A glutamate ends the target chain, and it lies at one edge of the binding site, next to a helix bearing both charged and hydrophobic side chains and a stretch of β-sheet. The target is a DRBM domain-containing protein from Hydnum rufescens UP504, possibly a single domain of it, and the binder is a helical miniprotein of 71 residues. All structures and binding outcomes here come from a model, and none has been measured.

Target sequence: MSSSSTPSPAVVAARSHTRLLNNVLQSNRQDLGWKEELVEVSHKPQSIYWNVTAVVDGDPMGSGSAPKLRVAKDRAARETLILLGKIEE

Starting binder sequence: SREELERELRELRREVAEELAALRAAGRMTSRVRAVARLFERDNVPIEGMSIEELEWSVAIFRPMLKILRQ

Co-folded model of the target and the binder:
């Protein structure tokens, strides 16, 4: 295992919409929460994925889905940032 | 009550759909509006199978959509 140089804040933000969203909301003194839901799809074989919705000051905002929770959460964060007008798609 | 939630959700869905259609016709599909459209399509599912909790959640999702579209 080797460590690499620390990526720039811009690279970290591009790889983690969740981190960027948290920073934006903290600067606005807004609260960030999450609703995480595991879903089963009736397919053969059976498929499982996560639905995640970011919650800003108690209001549901962007959502994302993926087989892995971290990916679903990052997708929800990206959609939230777009809805808040903080990033473009 | 369940009836009240269903009525509110149906009305919110209608209003969001109307606002999206108007913005599309006016050529004003910004990134924010497109994000609302994606969320609308994902959560505009048949109401008949929804629990009261799901109805409450869906109403909570649709209310901010309308605010975004009308700003």

At the outset, the binder's second helix runs from the target's terminal Glu88 and Glu89, across its helical Ile82, Leu83 and Glu79, to its strand residue Ser63. The binder's third helix covers target Lys35, Thr53 and Pro60 and reaches back to Leu83. Each step makes one or more replacements in the binder and is compared with the parent sequence, the best design up to that point.

With the parent sequence as the baseline, Ile68→Val sharply lowers predicted affinity. Isoleucine on the third helix rests against target Leu83, whereas valine, one carbon shorter, only grazes it. Binder Arg42 also loses contact with target Ser63. This hydrophobic contact seems to need the longer reach, and Ile68 stays.

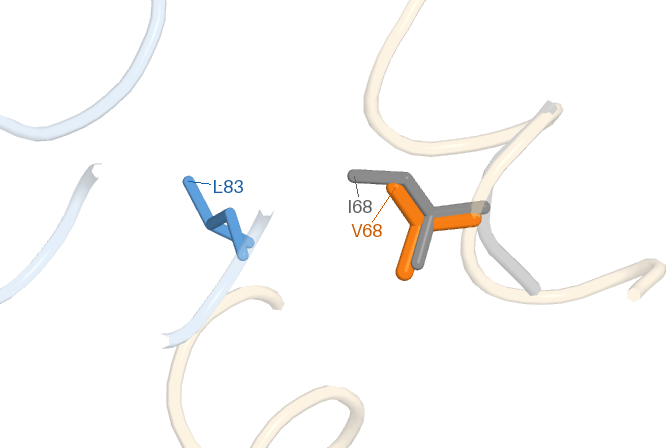
Ile68→Val beside target Leu83, with the old side chain in gray, the new one in orange and the target in blue. Dashes in these pictures mark polar contacts in a single prediction; the text counts only contacts that most of the models share.

The effect of Asp43→His on modelled binding is an improvement. The aspartate, on the second helix, has no lasting contact with the target, and histidine just brushes target Ser63. Binder Arg42 trades its contact with Ser63 for a salt bridge to target Glu79, binder Pro64 meets target Asp59, and binder Arg38 is no longer close to the like charge of target Arg78. The gain may come from these shifts, or from removing a negative charge facing a site with several acids. His43 enters the parent sequence.

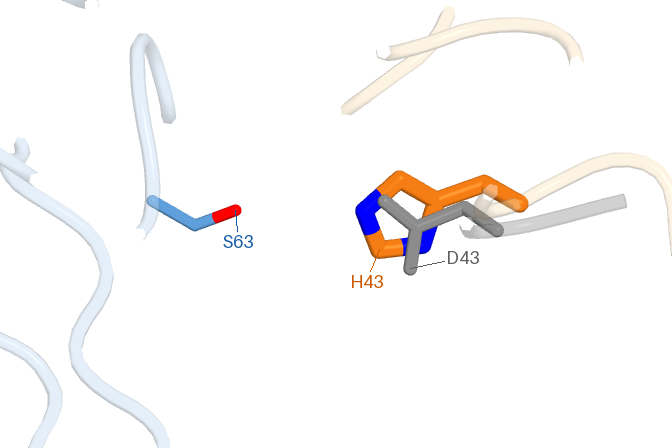
Asp43→His, shown with target Ser63.

Our model suggests that Ile61→Lys has little effect on recognition of the target. Both side chains lie against target Pro60, the lysine presumably using the hydrocarbon part of its length. The parent keeps Ile61.

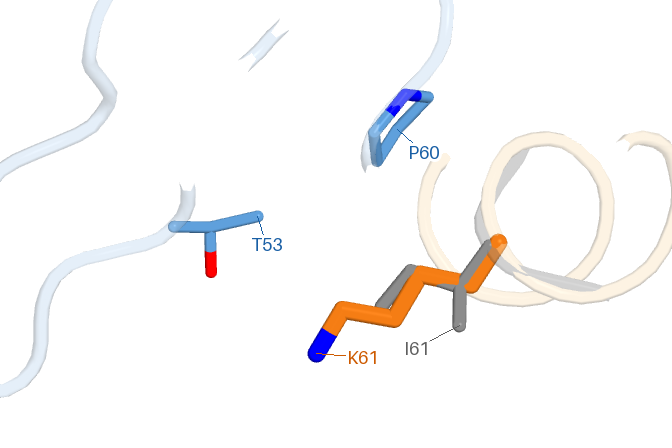
Ile61→Lys, shown with target Thr53 and Pro60.

With Glu48→Pro, the binder's predicted hold on the target is essentially unchanged. The position is in a binder loop, and neither residue makes a lasting contact with the target. The loop appears to tolerate proline's rigidity without benefiting, so the replacement is not kept.

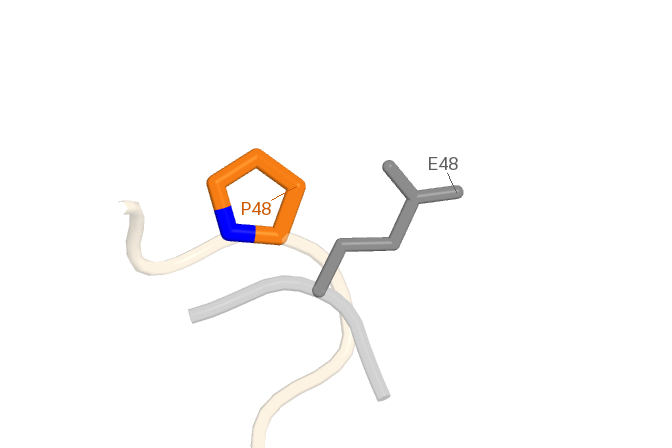
Glu48→Pro, with no target residue near enough to be drawn.

Should Trp57→Phe be adopted, the target is expected to be held more tightly. Both rings sit against target Lys35, Thr53 and Pro60, but the smaller one may let the binder settle better on the sheet. Binder Leu39 now meets target Gly62, and binder Arg42 returns from Glu79 to Ser63. The Pro64 contact with target Asp59 lapses and Arg38 is again near target Arg78, so the previous step's contacts are evidently not all needed. Phe57 is carried forward.

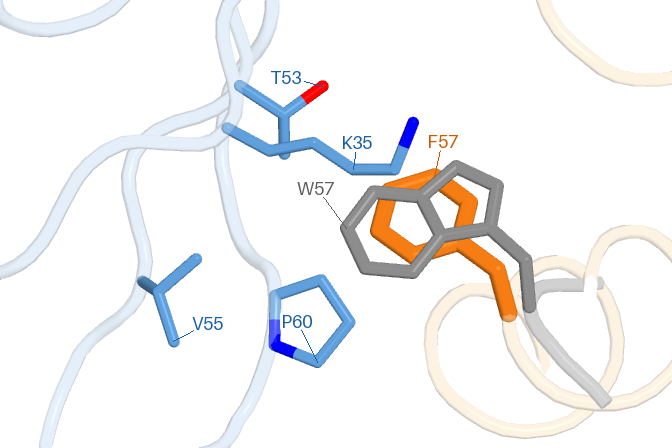
Trp57→Phe, shown with target Lys35, Thr53, Val55 and Pro60.

Against this new parent, Arg34→Ala/Ile61→Pro greatly lowers computed affinity. Alanine gives up the arginine's salt bridge to target Glu89, and proline loses the contact with target Pro60 and may distort the third helix. Binder Ser31 also loses its hydrogen bond to target Glu88, and binder Leu39 leaves target Gly62. Either replacement could be responsible, and both are dropped.

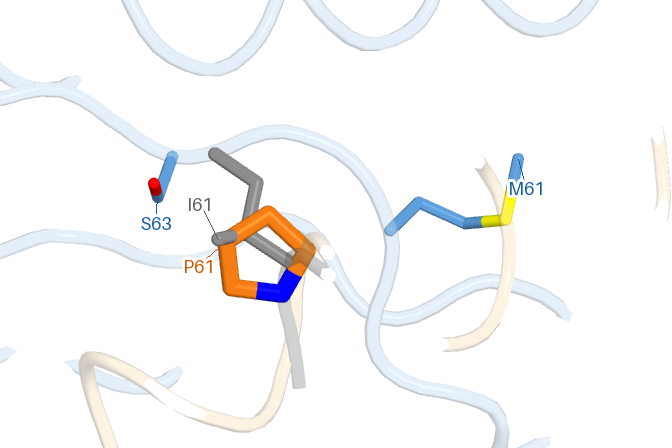
Ile61→Pro with target Met61 and Ser63, the old binder laid onto the new pose.

The predicted effect of Arg34→Pro/Ala35→Gly is a reduction in binding. The salt bridge to target Glu89 disappears, and glycine only skims target Ile82, where alanine fitted against both Ile82 and Leu83. The binder shifts, with its Ser31 losing its hydrogen bonds to the target's tail while its Arg32 finds target Leu84 and its Leu39 finds Glu79 and Ile82. Proline and glycine both tend to destabilize helices, which may add to the damage. The parent stands.

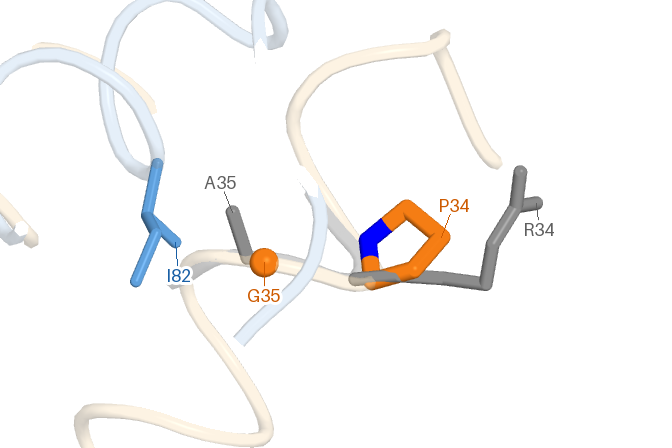
Arg34→Pro/Ala35→Gly with target Ile82, the old binder laid onto the new pose.

The model suggests that Ser31→Lys severely hinders recognition. The serine hydrogen-bonds to target Glu88 and to the backbone of Glu89, but with lysine the binder cannot be placed reliably. Although a positive charge looks suited to these glutamates, the position probably needs a short polar group at close range. Ser31 is retained.

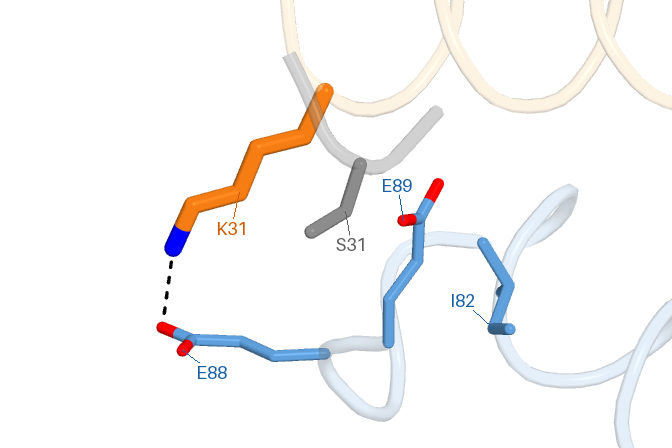
Ser31→Lys, shown with target Ile82, Glu88 and Glu89.

With Glu41→Val/Pro64→Val, the modelled hold on the target tightens. Position 41 has no lasting target contact before or after. At position 64, proline only brushes target Pro60, while valine sits against target Asp59. That contact, a more regular third helix and the loss of a negative charge are all plausible contributors, and this step cannot separate them. Both valines join the parent sequence.

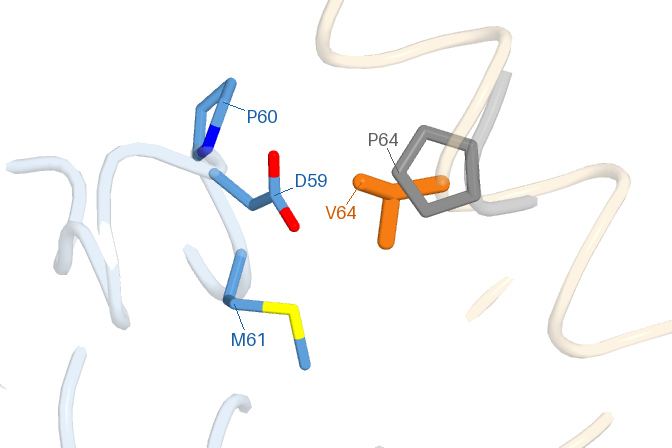
Pro64→Val, shown with target Asp59, Pro60 and Met61.

Should Arg32→Gln be adopted, the model expects the target to be held about equally tightly. In this parent the arginine only skims target Ile82, Leu83 and Gly85. Glutamine lies against Leu83 and hydrogen-bonds to its backbone, yet the closer contact brings no clear gain, and Arg32 stays.

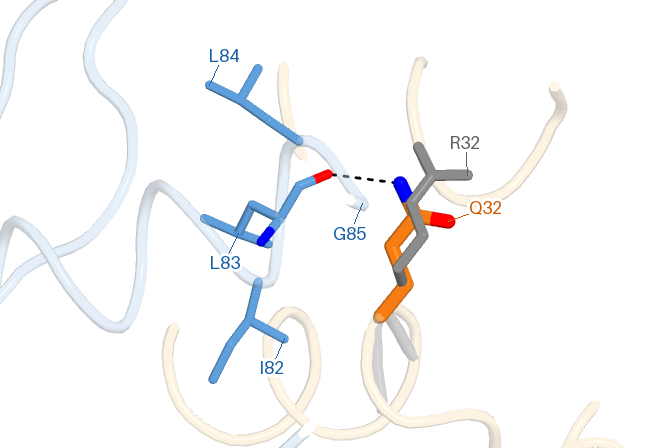
Arg32→Gln, shown with target Ile82, Leu83, Leu84 and Gly85.

Relative to the parent, Ala35→Ile lowers predicted affinity steeply. Isoleucine keeps the contacts with target Ile82 and Leu83 and adds Glu79, and binder Leu39 now reaches Leu83. However, binder Arg34, Leu39 and Arg42 lose their packing against target Glu89, Gly62 and Ser63, respectively. The bulkier side chain probably props the second helix away from its other partners. The parent keeps alanine.

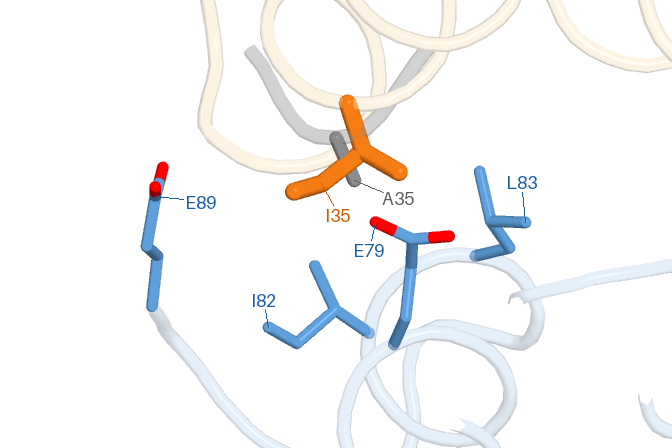
Ala35→Ile, shown with target Glu79, Ile82, Leu83 and Glu89.

The effect of Arg38→Glu on computed binding is a reduction. Arginine forms salt bridges with target Glu79 and Glu89, despite the nearby positive charge of target Arg78. Glutamate instead sets a negative charge beside those acids. Binder Arg42 picks up a salt bridge to Glu79, but binder Arg34 and Leu39 lose their packing against Glu89 and Gly62. The reversed charge is not kept.

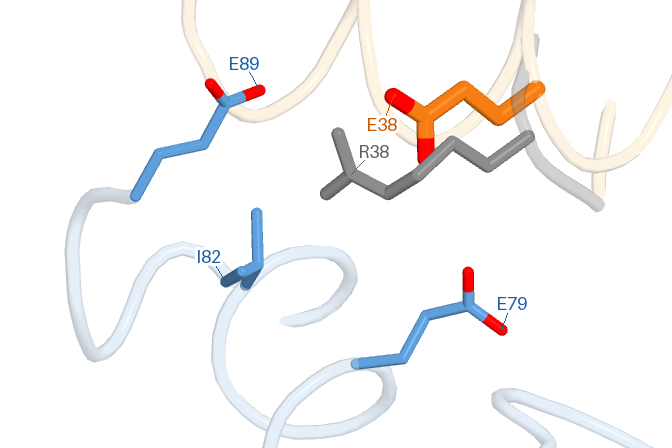
Arg38→Glu, shown with target Glu79, Ile82 and Glu89.

Our model suggests that Val64→Tyr strongly hinders recognition. Valine fits against target Asp59, whereas the tyrosine variant gives no dependable binding arrangement. There may be too little room for a large ring, and Val64 remains.

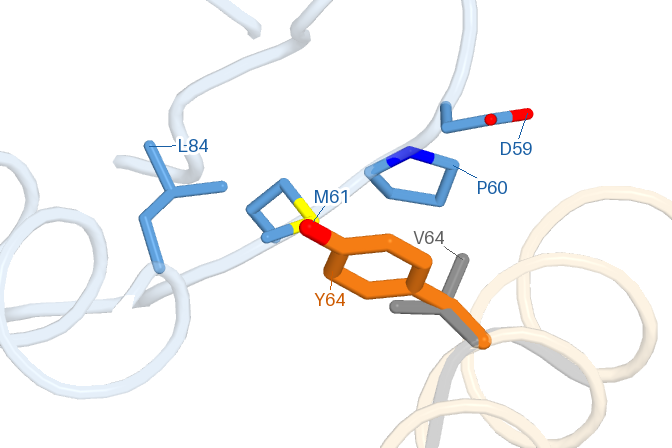
Val64→Tyr with target Asp59, Pro60, Met61 and Leu84, the variant laid onto the earlier design's pose.

With Arg32→Val, the predicted hold loosens drastically. The model cannot settle on a placement for the binder, a result that the arginine's faint contacts do not explain. Since glutamine is tolerated, a flexible, polar, helix-friendly residue may suit this spot better than a β-branched hydrophobic one. The replacement is dropped.

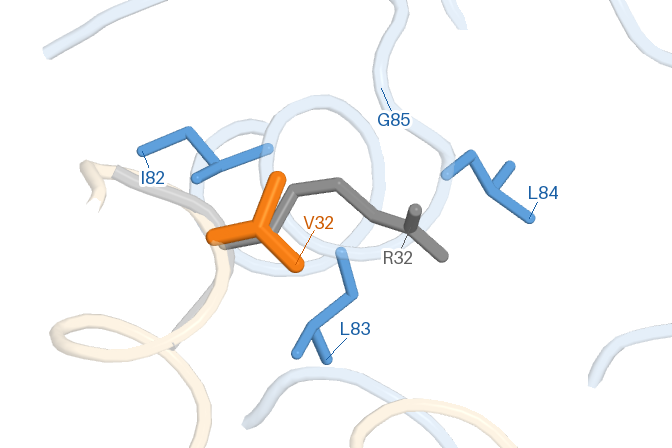
Arg32→Val with target Ile82, Leu83, Leu84 and Gly85, the variant laid onto the earlier design's pose.

Should Leu39→Glu be adopted, the target is predicted to be held about as tightly as before. Glutamate preserves the leucine's contact with target Gly62 and hydrogen-bonds to the side chain and backbone of target Ser63. It also approaches target Glu79, and that repulsion may cancel the benefit. Leu39 stays.

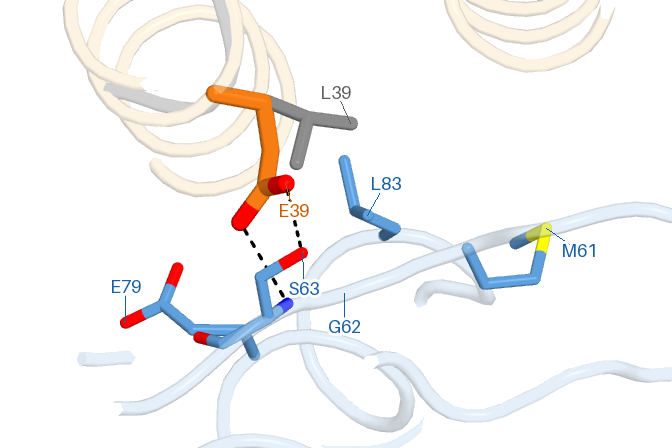
Leu39→Glu, shown with target Met61, Gly62, Ser63, Glu79 and Leu83.

Compared with the same parent, Leu39→Glu/Ile61→Val keeps modelled affinity near baseline. The glutamate behaves as it does alone, and valine still reaches target Pro60. Shortening isoleucine thus appears harmless here, unlike at binder position 68. Neither replacement is kept.

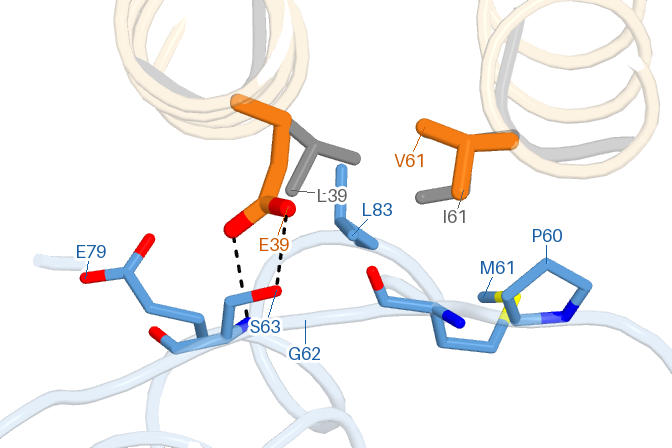
Leu39→Glu/Ile61→Val, shown with target Pro60, Met61, Gly62, Ser63, Glu79 and Leu83.

The predicted effect of Arg38→His is a large reduction in binding. Histidine, shorter and mostly uncharged, forms neither of the arginine's salt bridges and only grazes target Glu79. Binder Arg42 also loses its contact with target Gly64 and its hydrogen bond to Ser65. Both replacements at position 38 point to a need for a long, positive side chain, though the contacts do not fully explain why histidine fares worse than glutamate. Arg38 is retained.

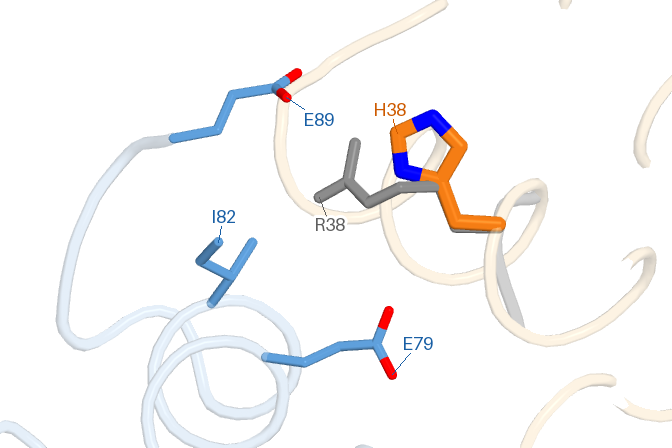
Arg38→His, shown with target Glu79, Ile82 and Glu89.

The best design overall carries Glu41→Val/Asp43→His/Trp57→Phe/Pro64→Val. It is predicted to bind far better than the starting design, with a confidently modelled interface.

Final binder sequence: SREELERELRELRREVAEELAALRAAGRMTSRVRAVARLFVRHNVPIEGMSIEELEFSVAIFRVMLKILRQ

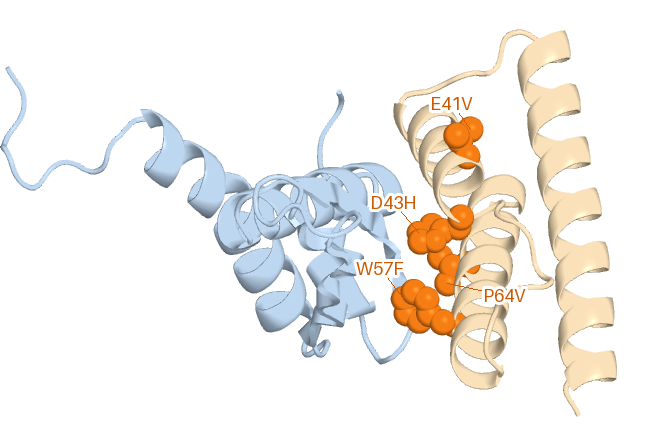
The final complex, with the target in pale blue, the binder in pale orange and the side chains that differ from the start as orange spheres.

At the target's acidic end, the predictions favor a small hydrogen-bonding serine at binder position 31 for Glu88 and Glu89, and arginine at 38 to bridge Glu79 and Glu89. Binder Arg34 also pairs with Glu89, though it is never replaced alone. Against the target's hydrophobic helix face they favor an exact fit, with a small alanine at 35 and a full-length isoleucine at 68. Along the strand from target Gly62 to Ser65, the best design uses Leu39, Arg42 and His43, the last now hydrogen-bonded to Ser63. Over target Lys35, Thr53 and Pro60, phenylalanine is preferred to tryptophan at 57, supported by binder Ala60 and Ile61, with a compact valine at 64 beside target Asp59.

Binder positions 39, 48 and 61 allow some variation, and 32 accepts arginine or glutamine. The predictions argue against bulk at 31, 35 and 64, valine at 32 or 68, and loss of the positive charge at 38. They also caution against proline or glycine in the contacting helices, although that evidence comes only from paired replacements.